Designing a minibinder for an HTH hxlR-type protein

A tryptophan on a loop, with an arginine beside it, is the landmark of this site on the target, an HTH hxlR-type domain-containing protein.

Target sequence: MEVGTQAASAEWQGISDAFNTQCPARELLEHITGRWGILIMAALGAGPRRFSELHATIGGISEKMLSQTLRTLVRDGIVSRTVEPTTPPRVSYELTALGQGLTESMQHFLNWMRQHTPEVVAAQRRYDRQR

Starting binder, 81 residues: GLSPAERELELRRRLFYEALLKLFEVAFNLQDALERVAKAKKAGKDSKSDEEAERRIAEIIKKAHKEYSKALDEYERAKRQ

Here is the predicted structure of the unmutated complex.
Amino acid sequence: MEVGTQAASAEWQGISDAFNTQCPARELLEHITGRWGILIMAALGAGPRRFSELHATIGGISEKMLSQTLRTLVRDGIVSRTVEPTTPPRVSYELTALGQGLTESMQHFLNWMRQHTPEVVAAQRRYDRQR
Amino acid sequence: GLSPAERELELRRRLFYEALLKLFEVAFNLQDALERVAKAKKAGKDSKSDEEAERRIAEIIKKAHKEYSKALDEYERAKRQ
Repeated sequence: MEVGTQAASAEWQGISDAFNTQCPARELLEHITGRWGILIMAALGAGPRRFSELHATIGGISEKMLSQTLRTLVRDGIVSRTVEPTTPPRVSYELTALGQGLTESMQHFLNWMRQHTPEVVAAQRRYDRQR
Repeated sequence: GLSPAERELELRRRLFYEALLKLFEVAFNLQDALERVAKAKKAGKDSKSDEEAERRIAEIIKKAHKEYSKALDEYERAKRQ
């Protein structure tokens, strides 16, 4: 395993010091923090949804973009797609166990931010006063 | 210090991460609302007030997502400058 360090020329490669020439974690982060990924995961955190239900719930997402983002999250193993053989076929999406764990971790991060931001601000003010 | 271009990049980066955190917050509020509606329906209880809350949260999400999308576009543009 090689460590990739191209920080000096980073604008093009968006270099991360991720200890390899490829950074799957950065790709996953981009999928999650893209325009729609977080909203799709949150909507699925409450249970399985059909495509039309997701489209209606998220509002403002195009069908093309919803389909593209779902396909990406399925490829990542975050979302699973299930087809019931009815007439017409019934397709639904849900978080995998991996996706559920990721969503819970992100919720813990936000809870920490909400709980501790006043403390951080107080610390910043103390530091700034000591000049 | 920072050049005008560097100050602009720093501003757009900060605004992007602020918008991203706001979007995370409202997205998980939506998840909570959807869970409450599902629980009420499963228990055979009236879910109308929870459904109304869900709709209000959905409007907040539309606004937050629009602001996030704008902040992302501006940050990406600033990085190319």

All structures and binding outcomes here are computer predictions, not measurements. Each step makes one mutation in the binder and compares the result with the reference, the best design so far.

1. What is the expected affinity change for Phe28 to Trp? Prediction: None to speak of. The mutation enlarges an aromatic side chain on the binder's first helix. Neither version can be placed reliably on the target, so there are no contacts to compare. The starting design remains the reference.

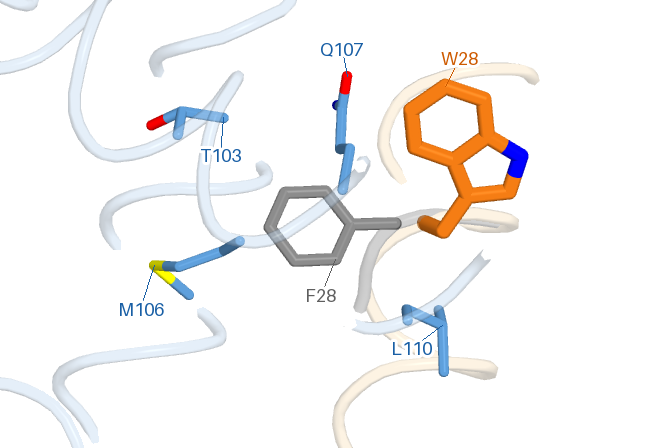
Phe28 to Trp, with the old side chain in gray, the new one in orange, and target Thr103, Met106, Gln107 and Leu110 in blue. Throughout, dashed lines are the polar contacts of just the one model drawn; some don't hold up in repeat predictions, and the text doesn't count them.

2. Could Asp73 to Trp strengthen binding? Prediction: No, it likely reduces binding. A small acid on the binder's second helix becomes a bulky, neutral ring. The binding mode is uncertain before and after, which leaves the cause open. Asp73 stays.

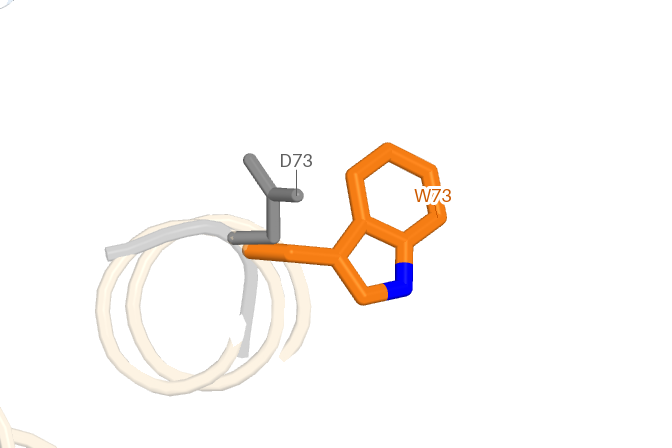
Asp73 to Trp, with the old binder laid onto the new pose and no target residue near enough to draw.

3. Should Leu72 to Tyr be a priority when choosing binders to make? Prediction: No, expected binding falls. An aliphatic side chain on the second helix gives way to a larger ring with a hydroxyl, but neither model is settled enough to explain the decline. Leu72 is kept.

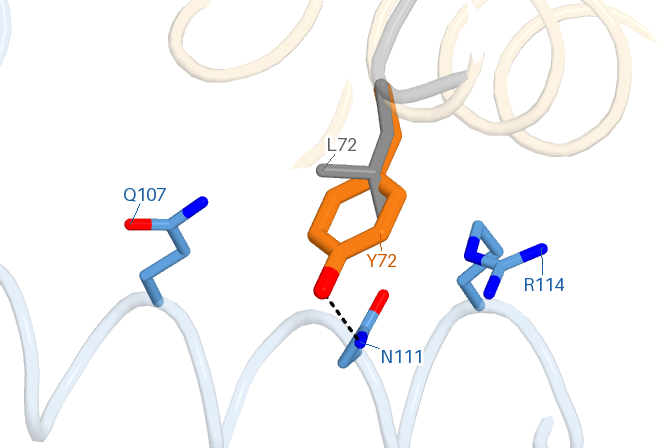
Leu72 to Tyr near target Gln107, Asn111 and Arg114, with the old binder laid onto the new pose.

4. How is affinity expected to change with Leu34 to Ile? Prediction: It decreases. This first-helix mutation preserves size and hydrophobicity while moving the branch closer to the backbone. Neither design offers dependable contacts to interpret, and the reference keeps leucine.

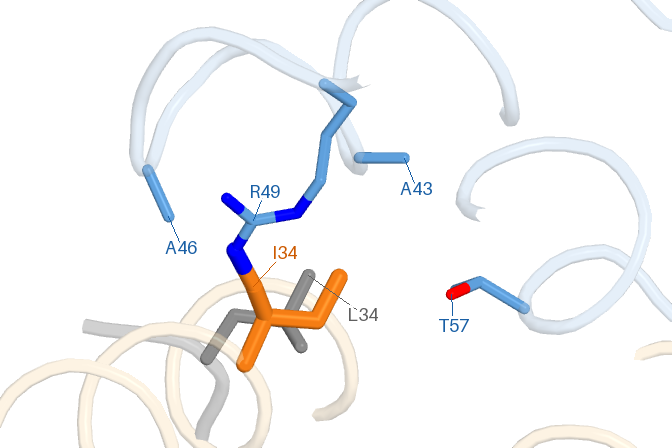
Leu34 to Ile beside target Ala43, Ala46, Arg49 and Thr57.

5. Could Ala27 to Ser tighten the binder's hold? Prediction: No, it likely loosens it. Serine adds a hydroxyl to a small side chain on the first helix. The binder's placement is doubtful with either residue, so contacts supply no reason. Ala27 remains.

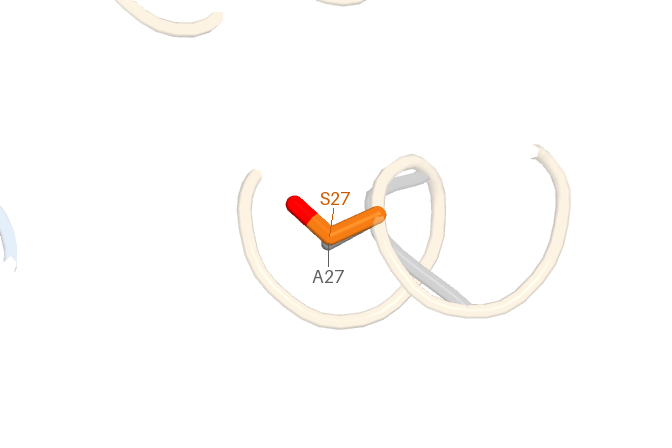
Ala27 to Ser, with the old binder overlaid on the new pose and no target residue within drawing range.

6. Does Phe24 to Met deserve priority? Prediction: Yes, computed binding rises sharply. With phenylalanine the binder has no well-defined position, whereas Met24, on the first helix, rests against target Ile38 and Met106. A flexible, unbranched chain may fit this hydrophobic surface where a rigid ring cannot. This variant becomes the reference.

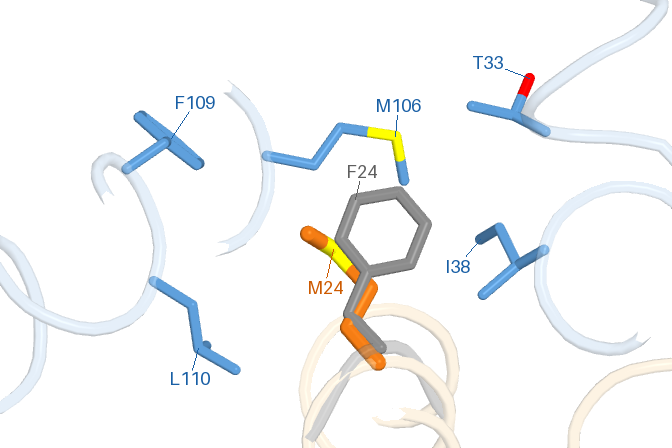
Phe24 to Met among target Thr33, Ile38, Met106, Phe109 and Leu110.

7. What happens to expected affinity with Ala27 to Tyr? Prediction: A large decrease. Binder Ala27 lightly brushes target Ile38, Leu39 and Ala42, and with tyrosine the complex becomes uncertain. There is probably too little room for a ring. Since serine also fares worse, the position seems to suit something both small and nonpolar, and alanine stays.

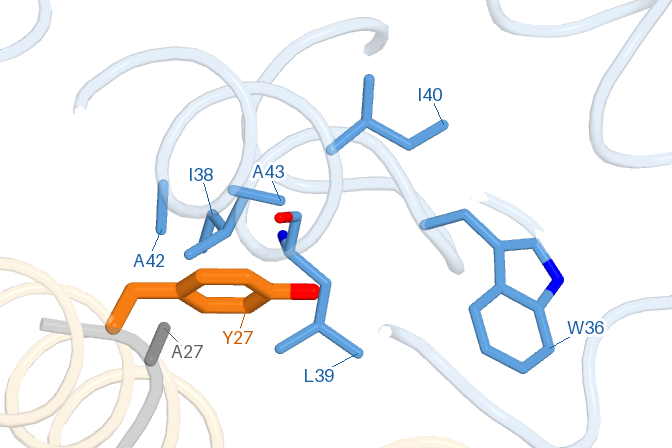
Ala27 to Tyr, laid onto the reference pose near target Trp36, Ile38, Leu39 and Ala42.

8. Might Tyr68 to Gln boost binding? Prediction: No, it likely reduces binding greatly. Tyr68, on the binder's second helix, hydrogen-bonds to the backbone of target Thr33 and Gly34. The glutamine variant has no reliable placement. Glutamine can form hydrogen bonds too, but may lack the reach and rigidity needed here. Tyr68 is retained.

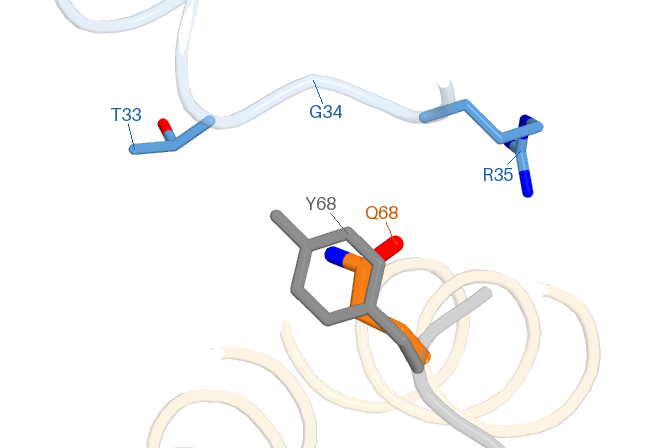
Tyr68 to Gln, laid onto the reference pose beside target Thr33, Gly34 and Arg35.

9. Is Asp73 to Arg worth prioritizing? Prediction: No, modelled binding falls steeply. Binder Asp73 forms a salt bridge with target Arg35, while the new arginine finds no lasting partner. Binder Tyr68 also loses its hydrogen bond to target Gly34, and binder Ser69 its contact with target Arg35. Charge repulsion plausibly unsettles this region. Tryptophan likewise removes the negative charge and fares worse, so the acid, which is kept, appears to matter.

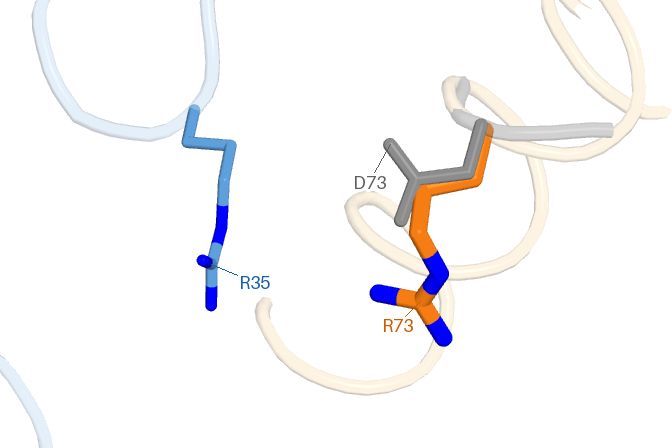
Asp73 to Arg with target Arg35.

10. What affinity change is expected from Tyr68 to Leu? Prediction: A large drop. The tyrosine's hydrogen bonds to the backbone of target Thr33 and Gly34 give way to an ill-defined complex. Neither hydrophobic leucine nor polar glutamine substitutes, suggesting that the ring and hydroxyl work together. The reference is unchanged.

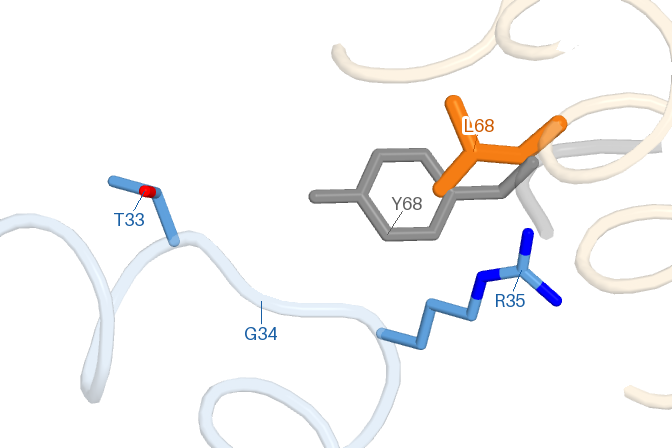
Tyr68 to Leu with target Thr33, Gly34 and Arg35.

11. Could Phe28 to Ser improve binding? Prediction: Yes, it likely does. Binder Phe28 lies against target Ala42, Thr103, Met106 and Gln107, whereas serine only grazes Gln107 and Leu110. Binder Met24 shifts from target Ile38 to Leu110, and binder Ser69 loses contact with target Arg35. Removing the ring may let the helix settle more comfortably, which tryptophan would not allow, though the contacts alone do not establish this. Ser28 joins Met24 in the new reference.

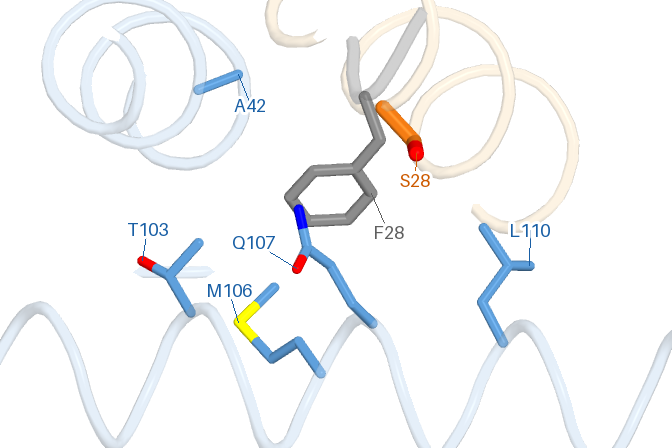
Phe28 to Ser among target Ala42, Thr103, Met106, Gln107 and Leu110.

12. Should Leu72 to Ala be given priority? Prediction: No, expected binding falls a long way. Binder Leu72 leans on target Gly34 and Arg35, and the alanine variant cannot be positioned with confidence. A methyl group is probably too short to cover this loop. Tyrosine also does worse, hinting that a medium-sized side chain fits best. Leucine stays.

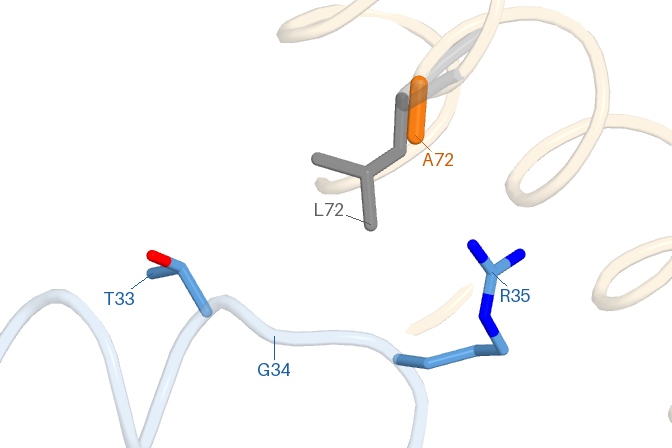
Leu72 to Ala, laid onto the reference pose next to target Thr33, Gly34 and Arg35.

13. How does computed affinity respond to Leu34 to Gly? Prediction: It decreases greatly. Binder Leu34 nestles against target Ala43, Ala46 and Thr57, while glycine merely skims Ala46 and Arg49. Binder Gln31 loses its contact with target Ala46 and its hydrogen bonds to target Gln107 and the Gly45 backbone. In exchange, binder Ser28 hydrogen-bonds to target Gln107 and binder Ser69 again meets target Arg35. Glycine probably leaves a gap and loosens the helix, and the isoleucine result suggests shape matters too. Leu34 is kept.

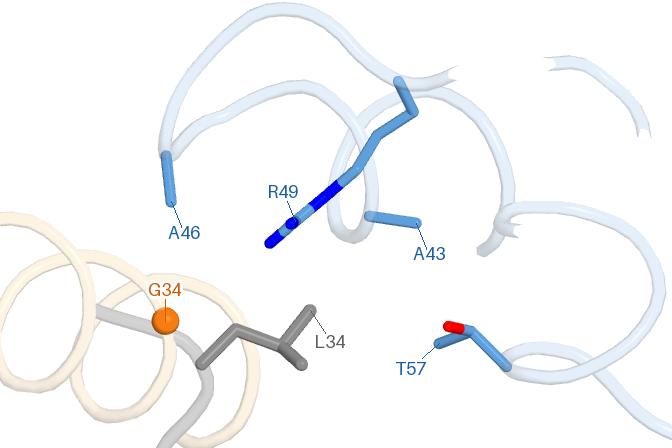
Leu34 to Gly beside target Ala43, Ala46, Arg49 and Thr57.

14. Can Glu25 to Phe strengthen the interaction? Prediction: No, it likely weakens it. Glu25, on the binder's first helix, makes only glancing contact with target Leu110 and Arg114. Phenylalanine sits against both, and binder Met24 regains target Ile38. However, binder Gln31 loses its hydrogen bond to target Gly45 and its contact with Ala46, which may outweigh the added packing. Glu25 remains.

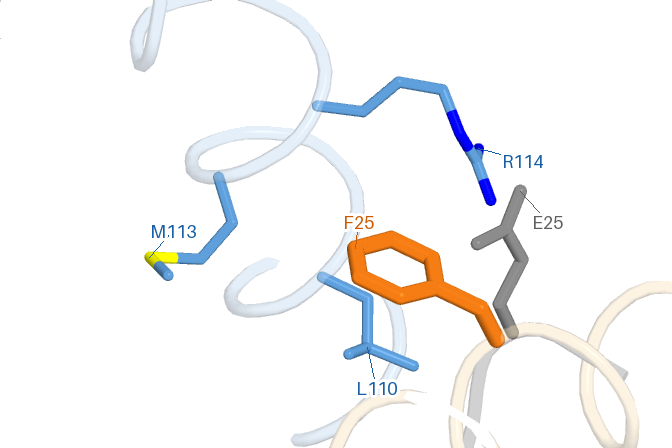
Glu25 to Phe near target Leu110, Met113 and Arg114.

15. Should Leu30 to Gln be among the binders made first? Prediction: No, modelled binding falls. Either side chain at this first-helix position only just reaches target Thr57, so the contacts do not explain the difference. A polar amide may be costly to shield from water here. The mutation is dropped.

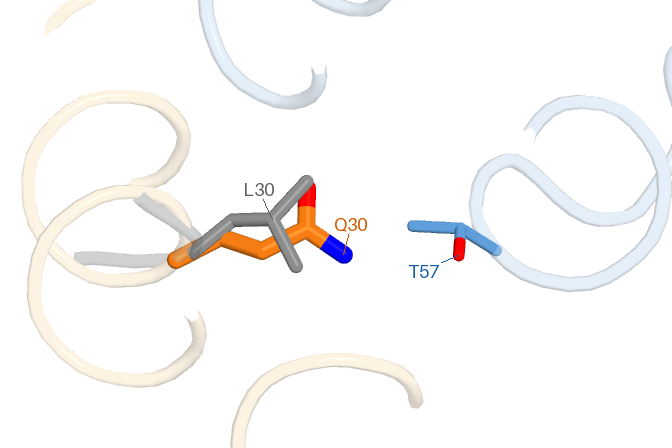
Leu30 to Gln with target Thr57.

16. What is the expected effect of Leu23 to Phe on affinity? Prediction: A decrease. From the binder's first helix, both side chains press against target Ile38 and Leu39. The ring gains no new partner, and binder Gln31 again loses its hydrogen bond to target Gly45 and its contact with Ala46. Extra bulk perhaps nudges the helix out of position. Leu23 stays.

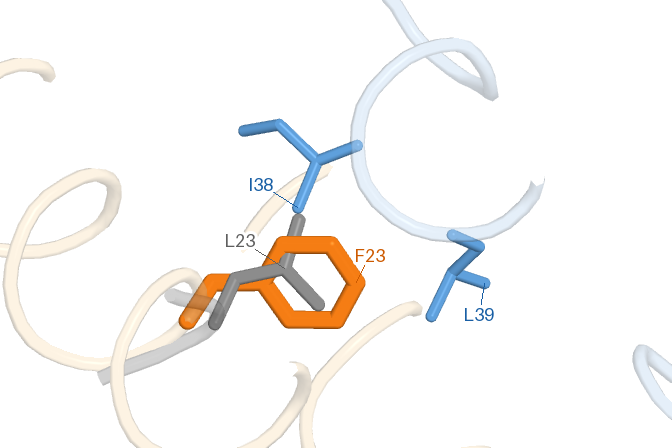
Leu23 to Phe beside target Ile38 and Leu39.

17. Could Leu30 to Trp boost binding? Prediction: Yes, binding likely increases. Where binder Leu30 scarcely reaches target Thr57, tryptophan spreads across target Leu39, Ala42, Ala43, Thr57 and Ile58. Binder Leu23 gives up target Leu39, and binder Gln31 loses target Ala46 but keeps its hydrogen bond to Gly45. The broad indole ring seems to cover a largely nonpolar patch that neither leucine nor glutamine can span. Trp30 is carried forward.

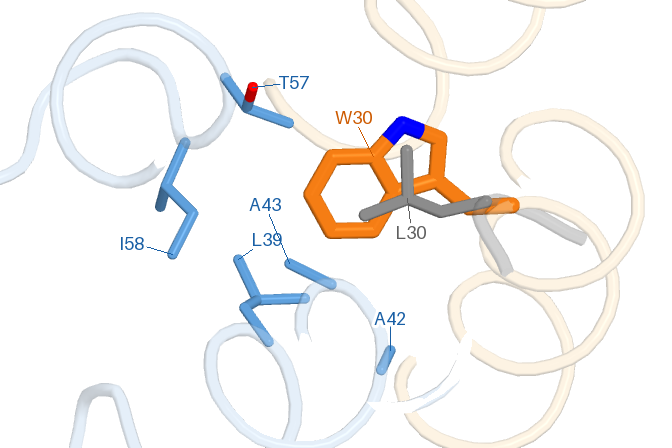
Leu30 to Trp among target Leu39, Ala42, Ala43, Thr57 and Ile58.

The best design overall combines Phe24 to Met, Phe28 to Ser and Leu30 to Trp. Its interface is modelled with confidence, and it is predicted to bind far better than the start.

Final binder: GLSPAERELELRRRLFYEALLKLMEVASNWQDALERVAKAKKAGKDSKSDEEAERRIAEIIKKAHKEYSKALDEYERAKRQ

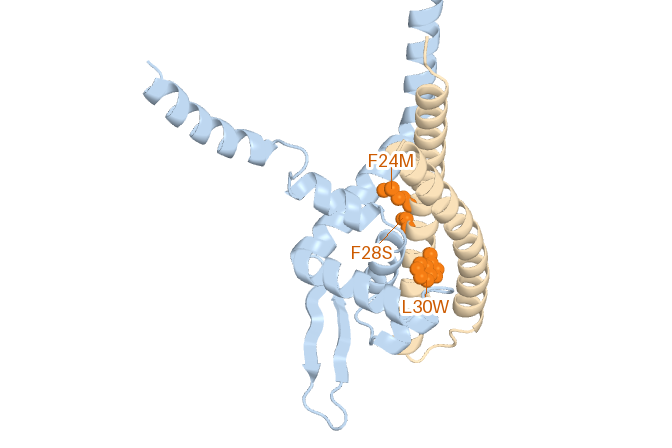
The final complex, with the target in pale blue, the binder in pale orange, and side chains that differ from the start as orange spheres.

Against this target, the predictions favor a first binder helix with well-fitted hydrophobic side chains. Flexible Met24 meets target Met106 and Leu110, Leu23 meets target Ile38, broad Trp30 covers the patch around target Leu39 and Ile58, and Leu34 lies on target Ala43, Ala46 and Thr57. Binder Gln31 adds a hydrogen bond to the backbone of target Gly45, while binder positions 27 and 28 do best with small residues, alanine and serine respectively.

On the second helix, the predictions favor side chains that engage the target's Thr33 to Trp36 stretch: Tyr68 for backbone hydrogen bonds, Leu72 for packing and Asp73 for a salt bridge to target Arg35. Binder His65 also hydrogen-bonds to this backbone, though no step tests it. The changes they disfavor in the binder are aromatic rings at 23, 24, 25, 27 and 28, glutamine at 30, shrinking or reshaping Leu34 or Leu72, and giving up Tyr68 or the negative charge at 73.